# Substitutions in a nanobody directed at the head-to-tail stopper

## The starting design and its pose

The starting design was a 118-residue nanobody (VHH), modelled against a patch of the head-to-tail stopper formed mostly by loops and strands. All structures and effects on binding described here were computed, and none was measured.

Target sequence: MYLDDIELPADEAPPTAYEEITPHDFALGDIVWHFGMRLRIVTEPRETNHPKNEYSPTIAARAVIENWDDVKDFVGNLADVDSEGRRTWTVQGNGLARYSREVKA

Starting nanobody: EVKLVESGGGLVQPGGSLRLSCAASGFTISTYVVGWYRQTPGKQRDLVADISIRGNTNYGDSVKGRFTISRDNTKNTVYLQMNSLKPEDTAVYYCAATNQRDPADLYWGQGTQVTVSS

Predicted structure:
Amino acid sequence: MYLDDIELPADEAPPTAYEEITPHDFALGDIVWHFGMRLRIVTEPRETNHPKNEYSPTIAARAVIENWDDVKDFVGNLADVDSEGRRTWTVQGNGLARYSREVKA
Amino acid sequence: EVKLVESGGGLVQPGGSLRLSCAASGFTISTYVVGWYRQTPGKQRDLVADISIRGNTNYGDSVKGRFTISRDNTKNTVYLQMNSLKPEDTAVYYCAATNQRDPADLYWGQGTQVTVSS
């Protein structure tokens, strides 16, 4: 997933209580934020085979974009649609990647 | 061309200090999370320290309190200040960086040798 060619808002902290995590901390059902997308993880996170990451494996999962109307003008050409019609995004990264995971109040 | 160049390694006595630099060229470091790793022969590269784009830092247990990671986005450079060096810190030190816009991709520098010996 390449975002470098798209003008995006800054990857600011979410408006809710959160913790900064790496993809190695992903769990099914987590809500994570990335560049304004509110992303609910709906598949089990798994290691992927990424050639640049020999010493820091890439973890990936599929997520539903919960706030599609807020982000569709920025990510609409890159997001996927699943068999249920949901707008989805691959959340992924190596051990230096950062996501903001919502925490319960 | 995306490049990370480490410098500042060398030979130092136990208890000494070194400052490593990781200079980025061909891209702007400010949108990258940067980490320092170290490797001894026959072992994996172990995370030493990292710094997020928001400035949050993380350290390996064996270096906490002795090493400090920092970034200077105006110089497009990340630093690792290493104090109270021990023989166990002897390794090749690599910087690595990941753009949060493409967080699967991890870029590595060439490494710089640090040797702590009497």
């Amino acid at each position: 997933m390449y975002l470098d060619d798209i003008e995006l808002p800054a990857d600011e902290a979410p408006p809710t209580a959160y913790e900064e995590i790496t993809p190695h901390d992903f769990a099914l059902g987590d809500i994570v934020w990335h560049f304004g997308m509110r992303l609910r993880i709906v598949t089990e996170p798994r290691e992927t085979n990424h050639p640049k990451n020999e010493y820091s494996p890439t973890i990936a999962a599929r997520a539903v974009i919960e706030n599609w109307d807020d982000v569709k003008d920025f990510v609409g050409n890159l997001a996927d649609v699943d068999s249920e019609g949901r707008r989805t995004w691959t959340v992924q990264g190596n051990g230096l990647a950062r996501y903001s995971r919502e925490v319960k109040a | 061309e995306v490049k990370l160049v480490e410098s500042g390694g060398g030979l130092v006595q136990p208890g000494g200090s070194l400052r490593l630099s990781c200079a980025a060229s061909g891209f702007t470091i400010s949108t990258y999370v940067v980490g320092w790793y170290r490797q001894t022969p026959g072992k994996q590269r172990d995370l030493v320290a990292d710094i997020s784009i928001r400035g949050n830092t993380n350290y390996g247990d064996s270096v906490k309190g002795r090493f400090t990671i920092s970034r200077d986005n105006t110089k497009n450079t990340v630093y690792l200040q290493m104090n109270s060096l021990k023989p166990e810190d002897t390794a090749v030190y690599y910087c690595a960086a990941t753009n949060q816009r493409d967080p699967a991709d991890l870029y590595w520098g060439q490494g710089t040798q640090v040797t702590v010996s009497s």

Residues are numbered sequentially along each chain, not by an antibody scheme. CDR3 supplied most of the interface, lying along target Q92 to R98 and reaching target L3, D4, H34, F35 and H50. CDR2 added salt bridges from D50 to target R98 and from R54 to target E20. V33 in CDR1 rested against target L96 and R98, and framework residues R45 and W108 met target Y55.

Each step altered the best design available at that point, called the template.

## Step 1: N99Y

The CDR3 substitution N99Y was predicted to diminish binding greatly. Asparagine had made a hydrogen bond to target D4, in a helical stretch near the N-terminus. The variant could not be placed reliably, but the much larger tyrosine may have been unable to reproduce that close polar contact. The starting design remained the template.

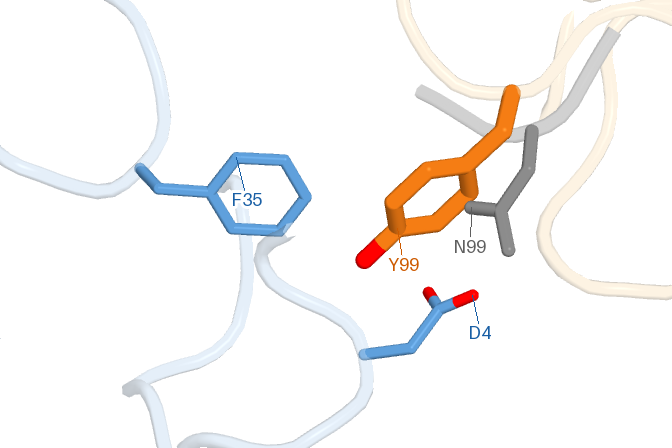
N99Y laid onto the template's pose near target D4 and F35, with the old side chain gray, the new one orange and target residues blue. The close-ups each come from a single predicted structure, whose polar contacts are dashed; the discussion ignores those that don't recur across predictions.

## Step 2: L106V

Shortening a CDR3 side chain with L106V left predicted binding essentially unchanged. Leucine had lain against target N94 and L96, whereas valine touched target N53 and formed a backbone hydrogen bond to it. The new contacts may have roughly compensated for the old ones. The substitution was not carried forward.

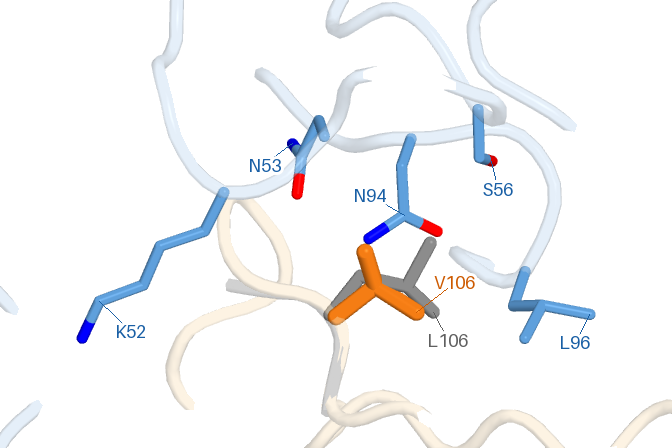
L106V among target K52, N53, S56, N94 and L96.

## Step 3: D50Q and Q100S

With D50Q in CDR2 and Q100S in CDR3, the nanobody was expected to be a far weaker binder, and neither was kept. D50 had paired with target R98, while Q100 had contacted target F35, A97 and R98 and hydrogen-bonded to the backbone of the last. No dependable pose emerged. Removing the charge at one position or shortening the side chain at the other could each account for the result.

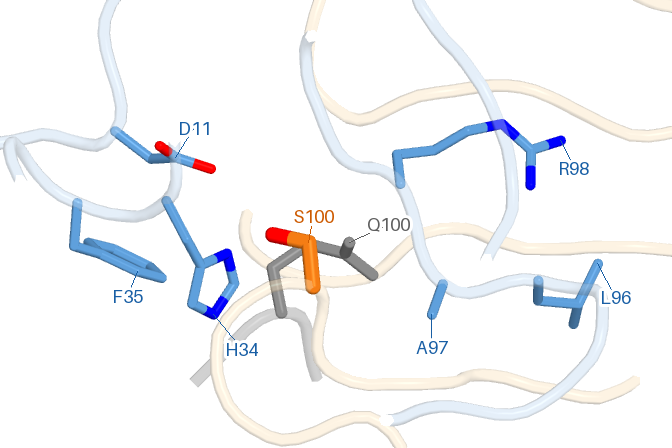
Q100S superimposed on the template's pose, beside target H34, F35, A97 and R98.

## Step 4: D105I

D105I, in CDR3, was predicted to diminish binding sharply and was discarded. Aspartate had hydrogen-bonded to target H50 and, through its own backbone, to target N94. Isoleucine has no side-chain hydrogen-bonding group and may be poorly suited to these polar loops, although the variant's placement was too uncertain to confirm this.

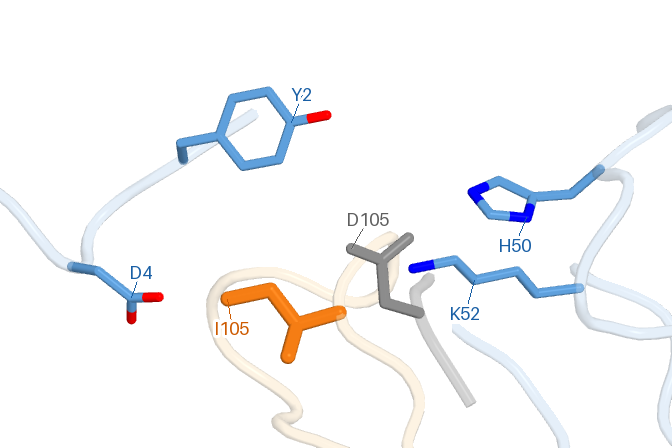
D105I overlaid on the template's pose, with target Y2, D4, H50 and K52.

## Step 5: R54K

R54K, in CDR2, gave what was expected to be a much weaker binder, so arginine stayed. It had formed a salt bridge with target E20, touched target A13, and hydrogen-bonded to target S100 and the backbone of target D11 and E12. The lysine variant had no well-defined pose. Positive charge alone appeared insufficient, probably because lysine's single amino group cannot span as many partners as arginine's flat guanidinium group.

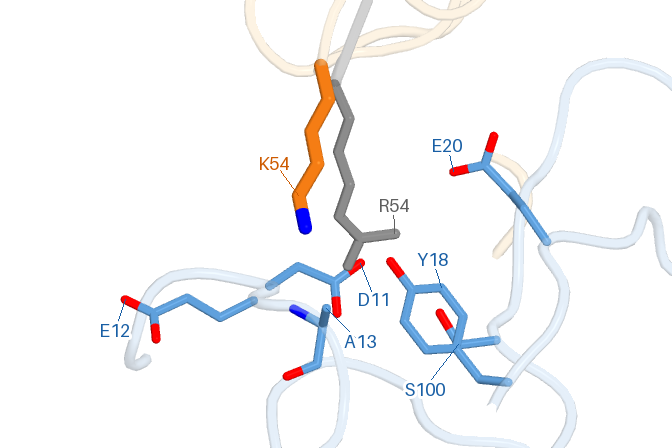
R54K on the template's pose, surrounded by target D11, E12, A13, E20 and S100.

## Step 6: P103T and A104T

Together, the CDR3 substitutions P103T and A104T were predicted to boost binding. T103 preserved proline's backbone hydrogen bonds with target N94 and its contact with target A97, and exchanged contact with target G93 for a hydrogen bond to the backbone of target Q92. T104 still touched target Q92 but lacked alanine's backbone bond to target N53. Nearby, binder D105 lost its bond to target H50.

The hydroxyl at position 103 offered a plausible reason for the gain, though this step could not separate the substitutions. Both entered the template.

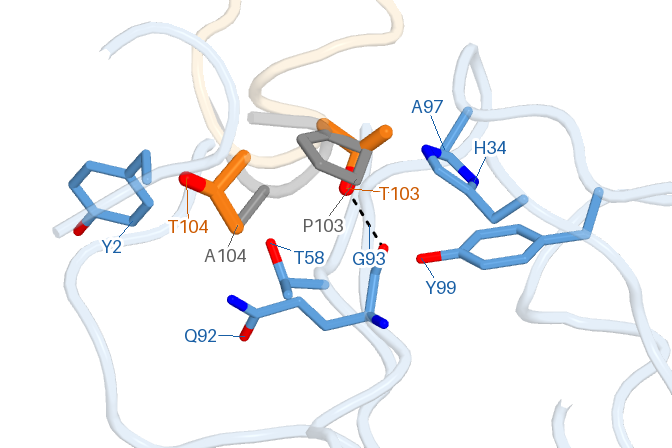
P103T and A104T beside target T58, Q92, G93 and A97.

## Step 7: A96F and A97I

A96F and A97I, at the base of CDR3, were predicted to diminish binding severely and were dropped. Both binder alanines had only grazed target L96, and the variant could not be positioned with confidence. Such marginal contacts explain little; the added bulk may instead have disturbed the footing of the loop.

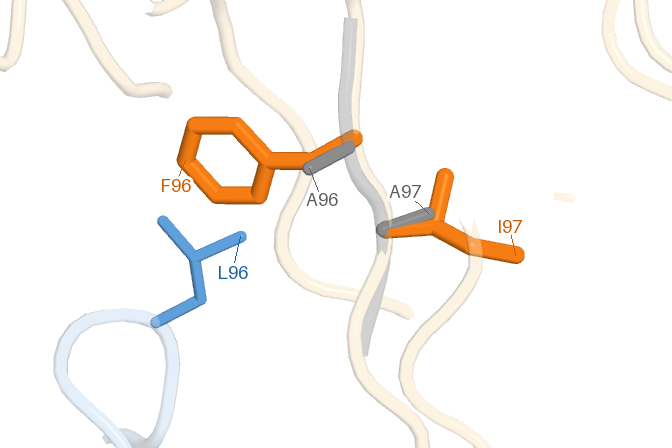
Binder substitutions A96F and A97I laid onto the template's pose next to target L96.

## Step 8: R54Y

The CDR2 variant R54Y was expected to be a far weaker binder and was rejected. In this template, arginine made salt bridges with both target D11 and E20, alongside its hydrogen bonds. No trustworthy complex was obtained with tyrosine. Its neutral, rigid ring presumably could neither complement the acidic patch nor supply the same spread of hydrogen bonds.

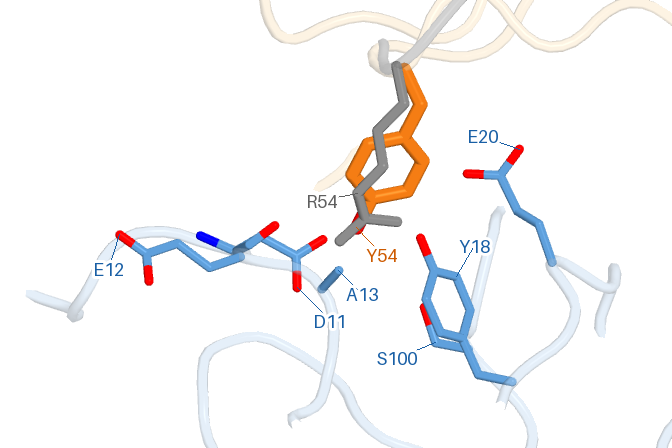
R54Y superimposed on the template's pose near target D11, E12, Y18 and E20.

## Step 9: L106I

L106I, in CDR3, was expected to make the nanobody a stronger binder. In the template, leucine lay against target N53 and L96. Isoleucine kept target L96 and met target K52 in place of N53, while binder T98 also gained contact with target L96. Branching closer to the backbone, without the loss of a carbon that valine entailed, may have improved the fit around that target leucine. I106 joined T103 and T104 in the template.

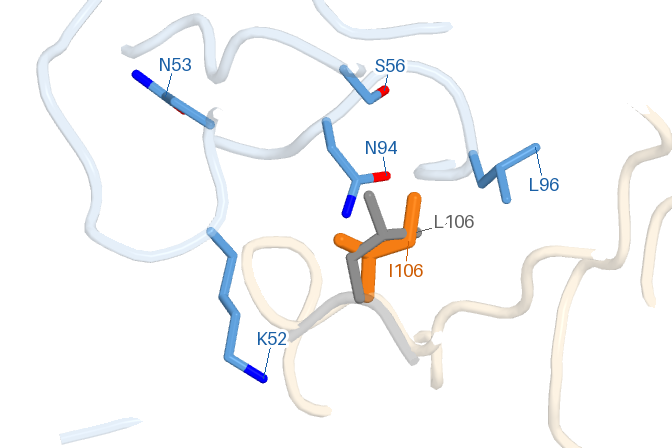
L106I with target K52, N53, S56, N94 and L96.

## Step 10: S52Q

S52Q, in CDR2, was predicted to diminish binding greatly and was not adopted. Serine had hydrogen-bonded to target E20; glutamine instead reached the backbone of target L96 and leaned on target R98. Binder V33, R54 and N56 lost their packing against target R98, A13 and E20, respectively, although binder Y37 gained a hydrogen bond to target S56. The longer side chain seemed to make its contacts at its neighbours' expense.

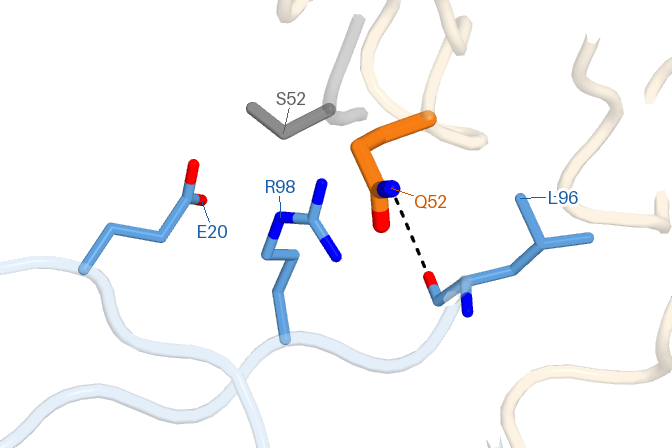
S52Q alongside target E20, L96 and R98.

## Step 11: R54N and T104P

A much weaker binder was expected from combining R54N in CDR2 with T104P in CDR3, and the template stood. T104 by now hydrogen-bonded to target H50 and nestled against target H50, T58 and Q92. The variant's pose was unresolved. Proline lacks the hydroxyl and restricts the backbone, while asparagine lacks the charge and reach that R54 brought to target E20, so either could have been responsible.

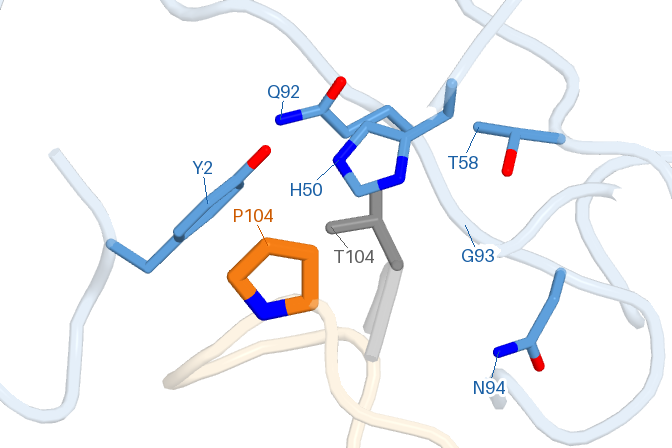
T104P overlaid on the template's pose among target H50, T58, Q92 and N94.

## Step 12: T103P

Restoring the original CDR3 proline with T103P was predicted to diminish binding. The backbone bonds to target N94 survived, but the hydrogen bond to the backbone of target Q92 disappeared. Binder T104 also lost its hold on target H50, and binder R101 its contact with target D4. A salt bridge from R54 to target D11 and a backbone bond from D105 to target N94 appeared, apparently without compensating. This reversal isolated a benefit of T103, which was retained.

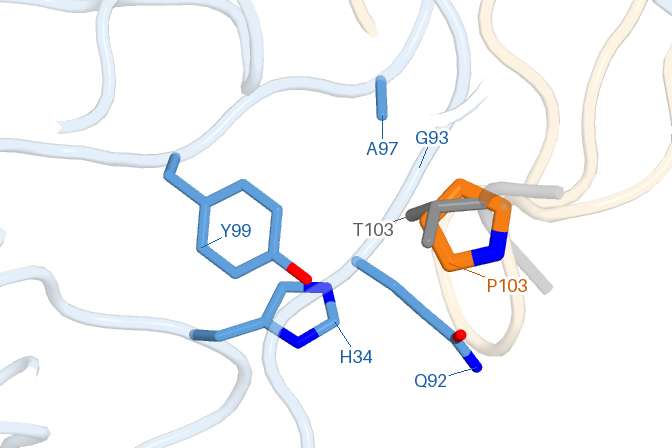
T103P near target H34, Q92, G93, A97 and Y99.

## Step 13: Q100P and T104G

The CDR3 pair Q100P and T104G was predicted to diminish binding steeply and was set aside. Q100 had hydrogen-bonded to the backbone of target L96 and R98, and T104 to target H50. Neither replacement has a side chain capable of such bonds. With no reliable pose to inspect, a change in loop shape also remained possible, since proline stiffens a backbone and glycine loosens it.

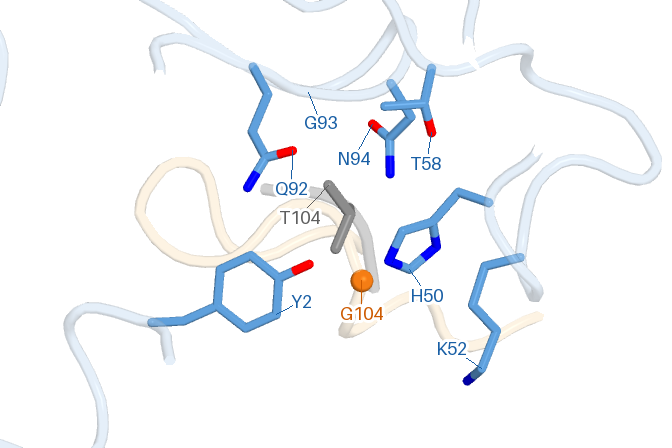
T104G on the template's pose, with target H50, K52, T58 and Q92.

## Step 14: D50I and I106R

Carrying D50I in CDR2 and I106R in CDR3, the design was expected to be a far weaker binder and went no further. Both original residues had touched target L96, with D50 also pairing with target R98 and I106 lying against target K52. The variant found no convincing orientation. Loss of the salt bridge, or a new positive charge beside the target lysine, could have been the cause.

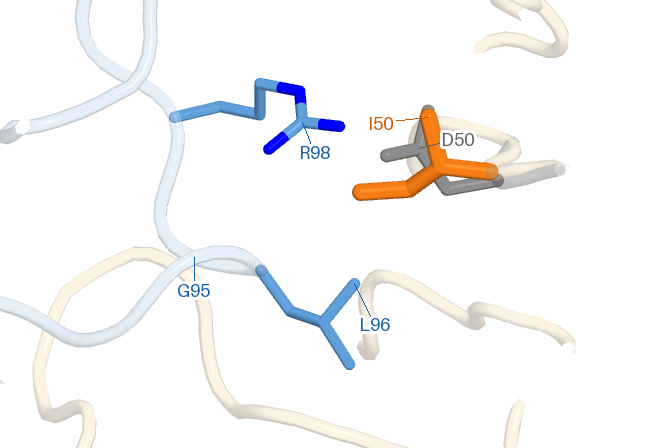
D50I laid onto the template's pose by target G95, L96 and R98.

## Step 15: R54D and D102Y

R54D in CDR2 and D102Y in CDR3 were jointly predicted to diminish binding by a wide margin, leaving the template unchanged. R54 had engaged target D11, E12 and E20, and D102 had rested on target Y2. The new contacts could not be established. An aspartate facing those acidic residues would probably be repelled, but the tyrosine may have contributed too.

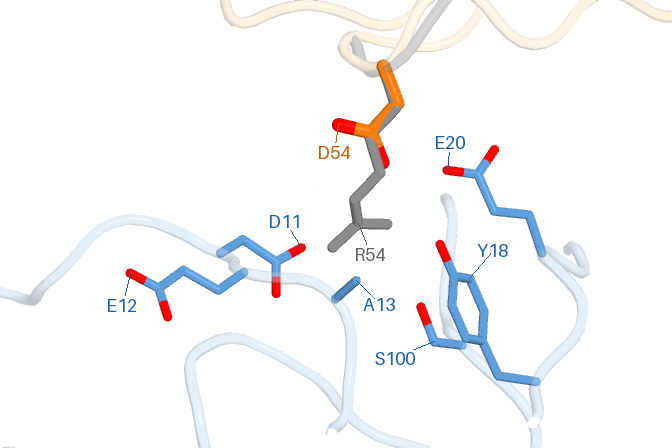
R54D superimposed on the template's pose amid target D11, E12, A13 and E20.

## Step 16: V33Q and Q100L

Pairing V33Q in CDR1 with Q100L in CDR3 was expected to yield a much weaker binder, and neither was retained. V33 had offered a small nonpolar surface to target L96 and R98, whose backbone Q100 had hydrogen-bonded. The substitutions put a polar group at the packing position and a nonpolar one at the bonding position. Either mismatch may have mattered, but the modelled complex was too uncertain to tell.

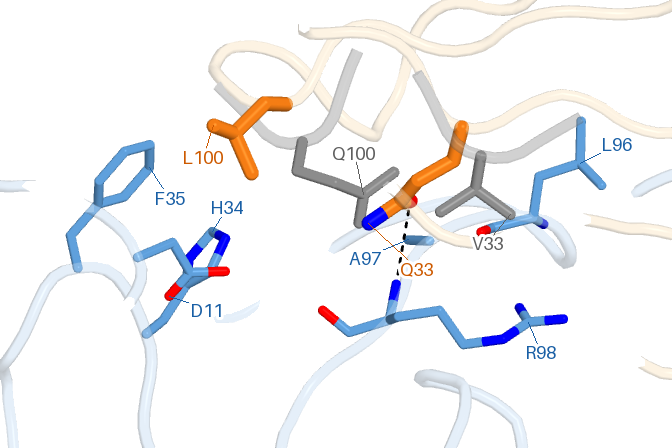
Q100L and V33Q with target H34, F35, L96, A97 and R98.

## Step 17: V33W and D102Y

The aromatic substitutions V33W in CDR1 and D102Y in CDR3 were predicted to diminish binding greatly and were rejected. Tryptophan still contacted target L96 and R98. Position 102 left target Y2 to lie against target L3 and D4, hydrogen-bonding to the latter. Meanwhile, Q100 lost its bond to the backbone of target R98, R101 its contact with target D4, and D105 its salt bridge with target K52. One or both rings may have displaced CDR3.

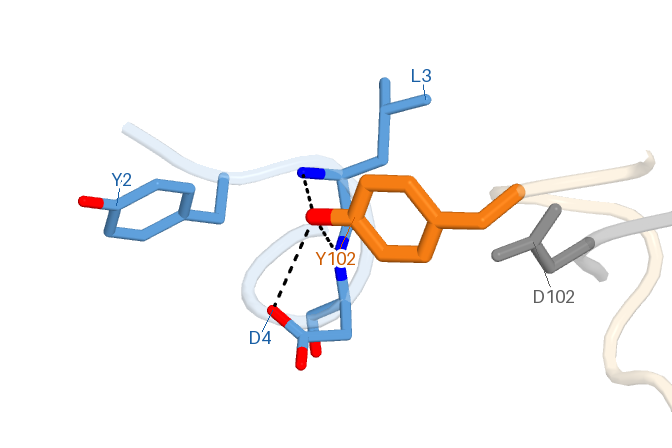
D102Y beside target Y2, L3 and D4.

## Step 18: V33L and D102E

With V33L in CDR1 and D102E in CDR3, a far weaker binder was expected, and the template was kept. Leucine added target A97 to valine's contacts, and glutamate stayed on target Y2. Binder Y37, Q100 and T104 gained hydrogen bonds to target S56, D11 and N53, respectively, but Q100 lost its contact with target A97 and its bond to the backbone of target L96. That shift may have been costly, though the contacts did not clearly explain so large an effect.

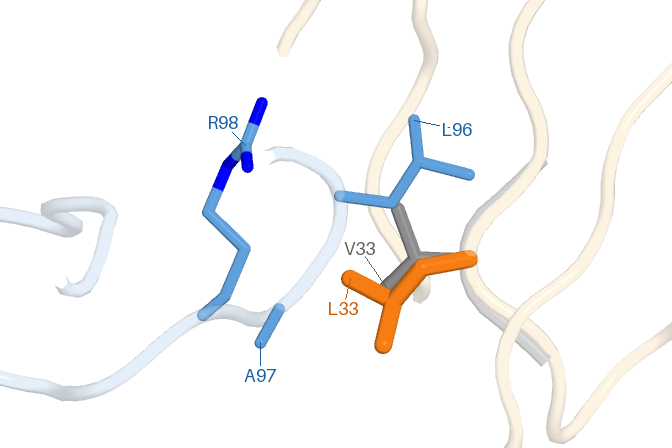
V33L against target L96, A97 and R98.

## Step 19: R54M and I106H

R54M in CDR2, together with I106H in CDR3, was predicted to diminish binding severely and was not carried forward. No credible binding geometry was found. Methionine is long but cannot reproduce arginine's salt bridge to target E20, and histidine put a polar ring where isoleucine had met target K52 and L96. Their separate effects were unknown.

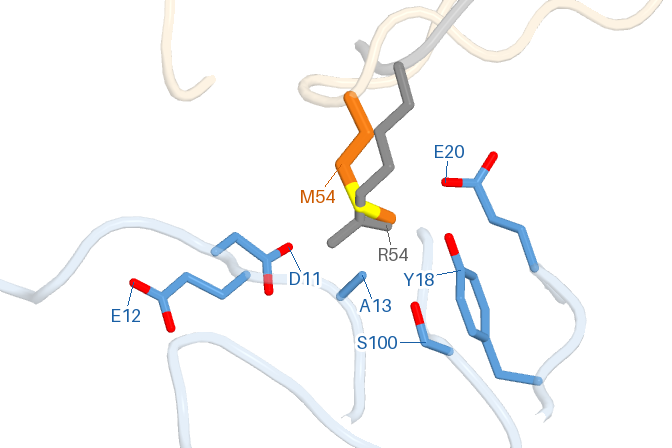
R54M overlaid on the template's pose near target D11, E12, E20 and S100.

## The final design: P103T, A104T and L106I

The best design carried P103T, A104T and L106I, all in CDR3. It was expected to be a far stronger binder than the starting nanobody, although its interface was predicted with only moderate confidence.

Final nanobody: EVKLVESGGGLVQPGGSLRLSCAASGFTISTYVVGWYRQTPGKQRDLVADISIRGNTNYGDSVKGRFTISRDNTKNTVYLQMNSLKPEDTAVYYCAATNQRDTTDIYWGQGTQVTVSS

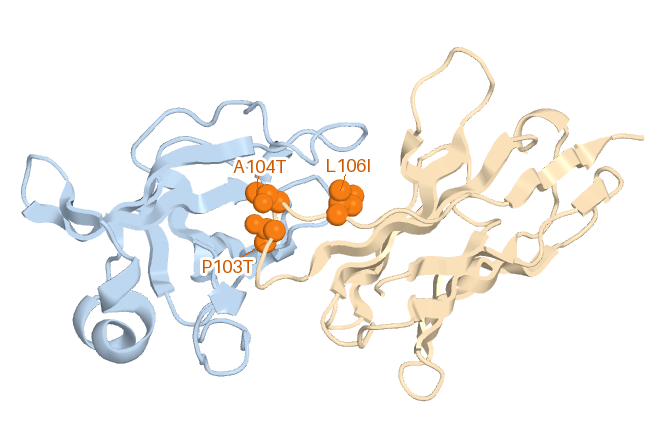
The whole final complex, with the target pale blue, the binder pale orange and the side chains changed by P103T, A104T and L106I as orange spheres.

## What the predictions favored for this target

The predictions favored a binder that surrounded target L96 with compact side chains and hydrogen-bonded to the target backbone between Q92 and R98. In CDR3, this meant threonine at position 103, where a hydroxyl could reach target Q92, and isoleucine at 106, against target K52 and L96. Binder T104 bonded to target H50, Q100 to the backbone of target L96 and R98, and acidic D50 to target R98, with the small, nonpolar V33 alongside. Support for those four was less direct, because they were changed only in pairs.

At the acidic patch around target D11, E12 and E20, the predictions called for arginine at binder position 54, where even lysine fared far worse, and preferred the small serine to glutamine at 52. They also preferred short polar side chains at 99 and 105 to tyrosine and isoleucine, respectively.

On this computed evidence, the changes to avoid were those that removed the CDR2 salt bridges or lengthened residue 52. The paired substitutions argued more tentatively against extra bulk at binder positions 33, 96, 97 and 102, proline or glycine at 104, and arginine or histidine at 106. New contacts from a larger side chain were not enough when established contacts nearby were lost.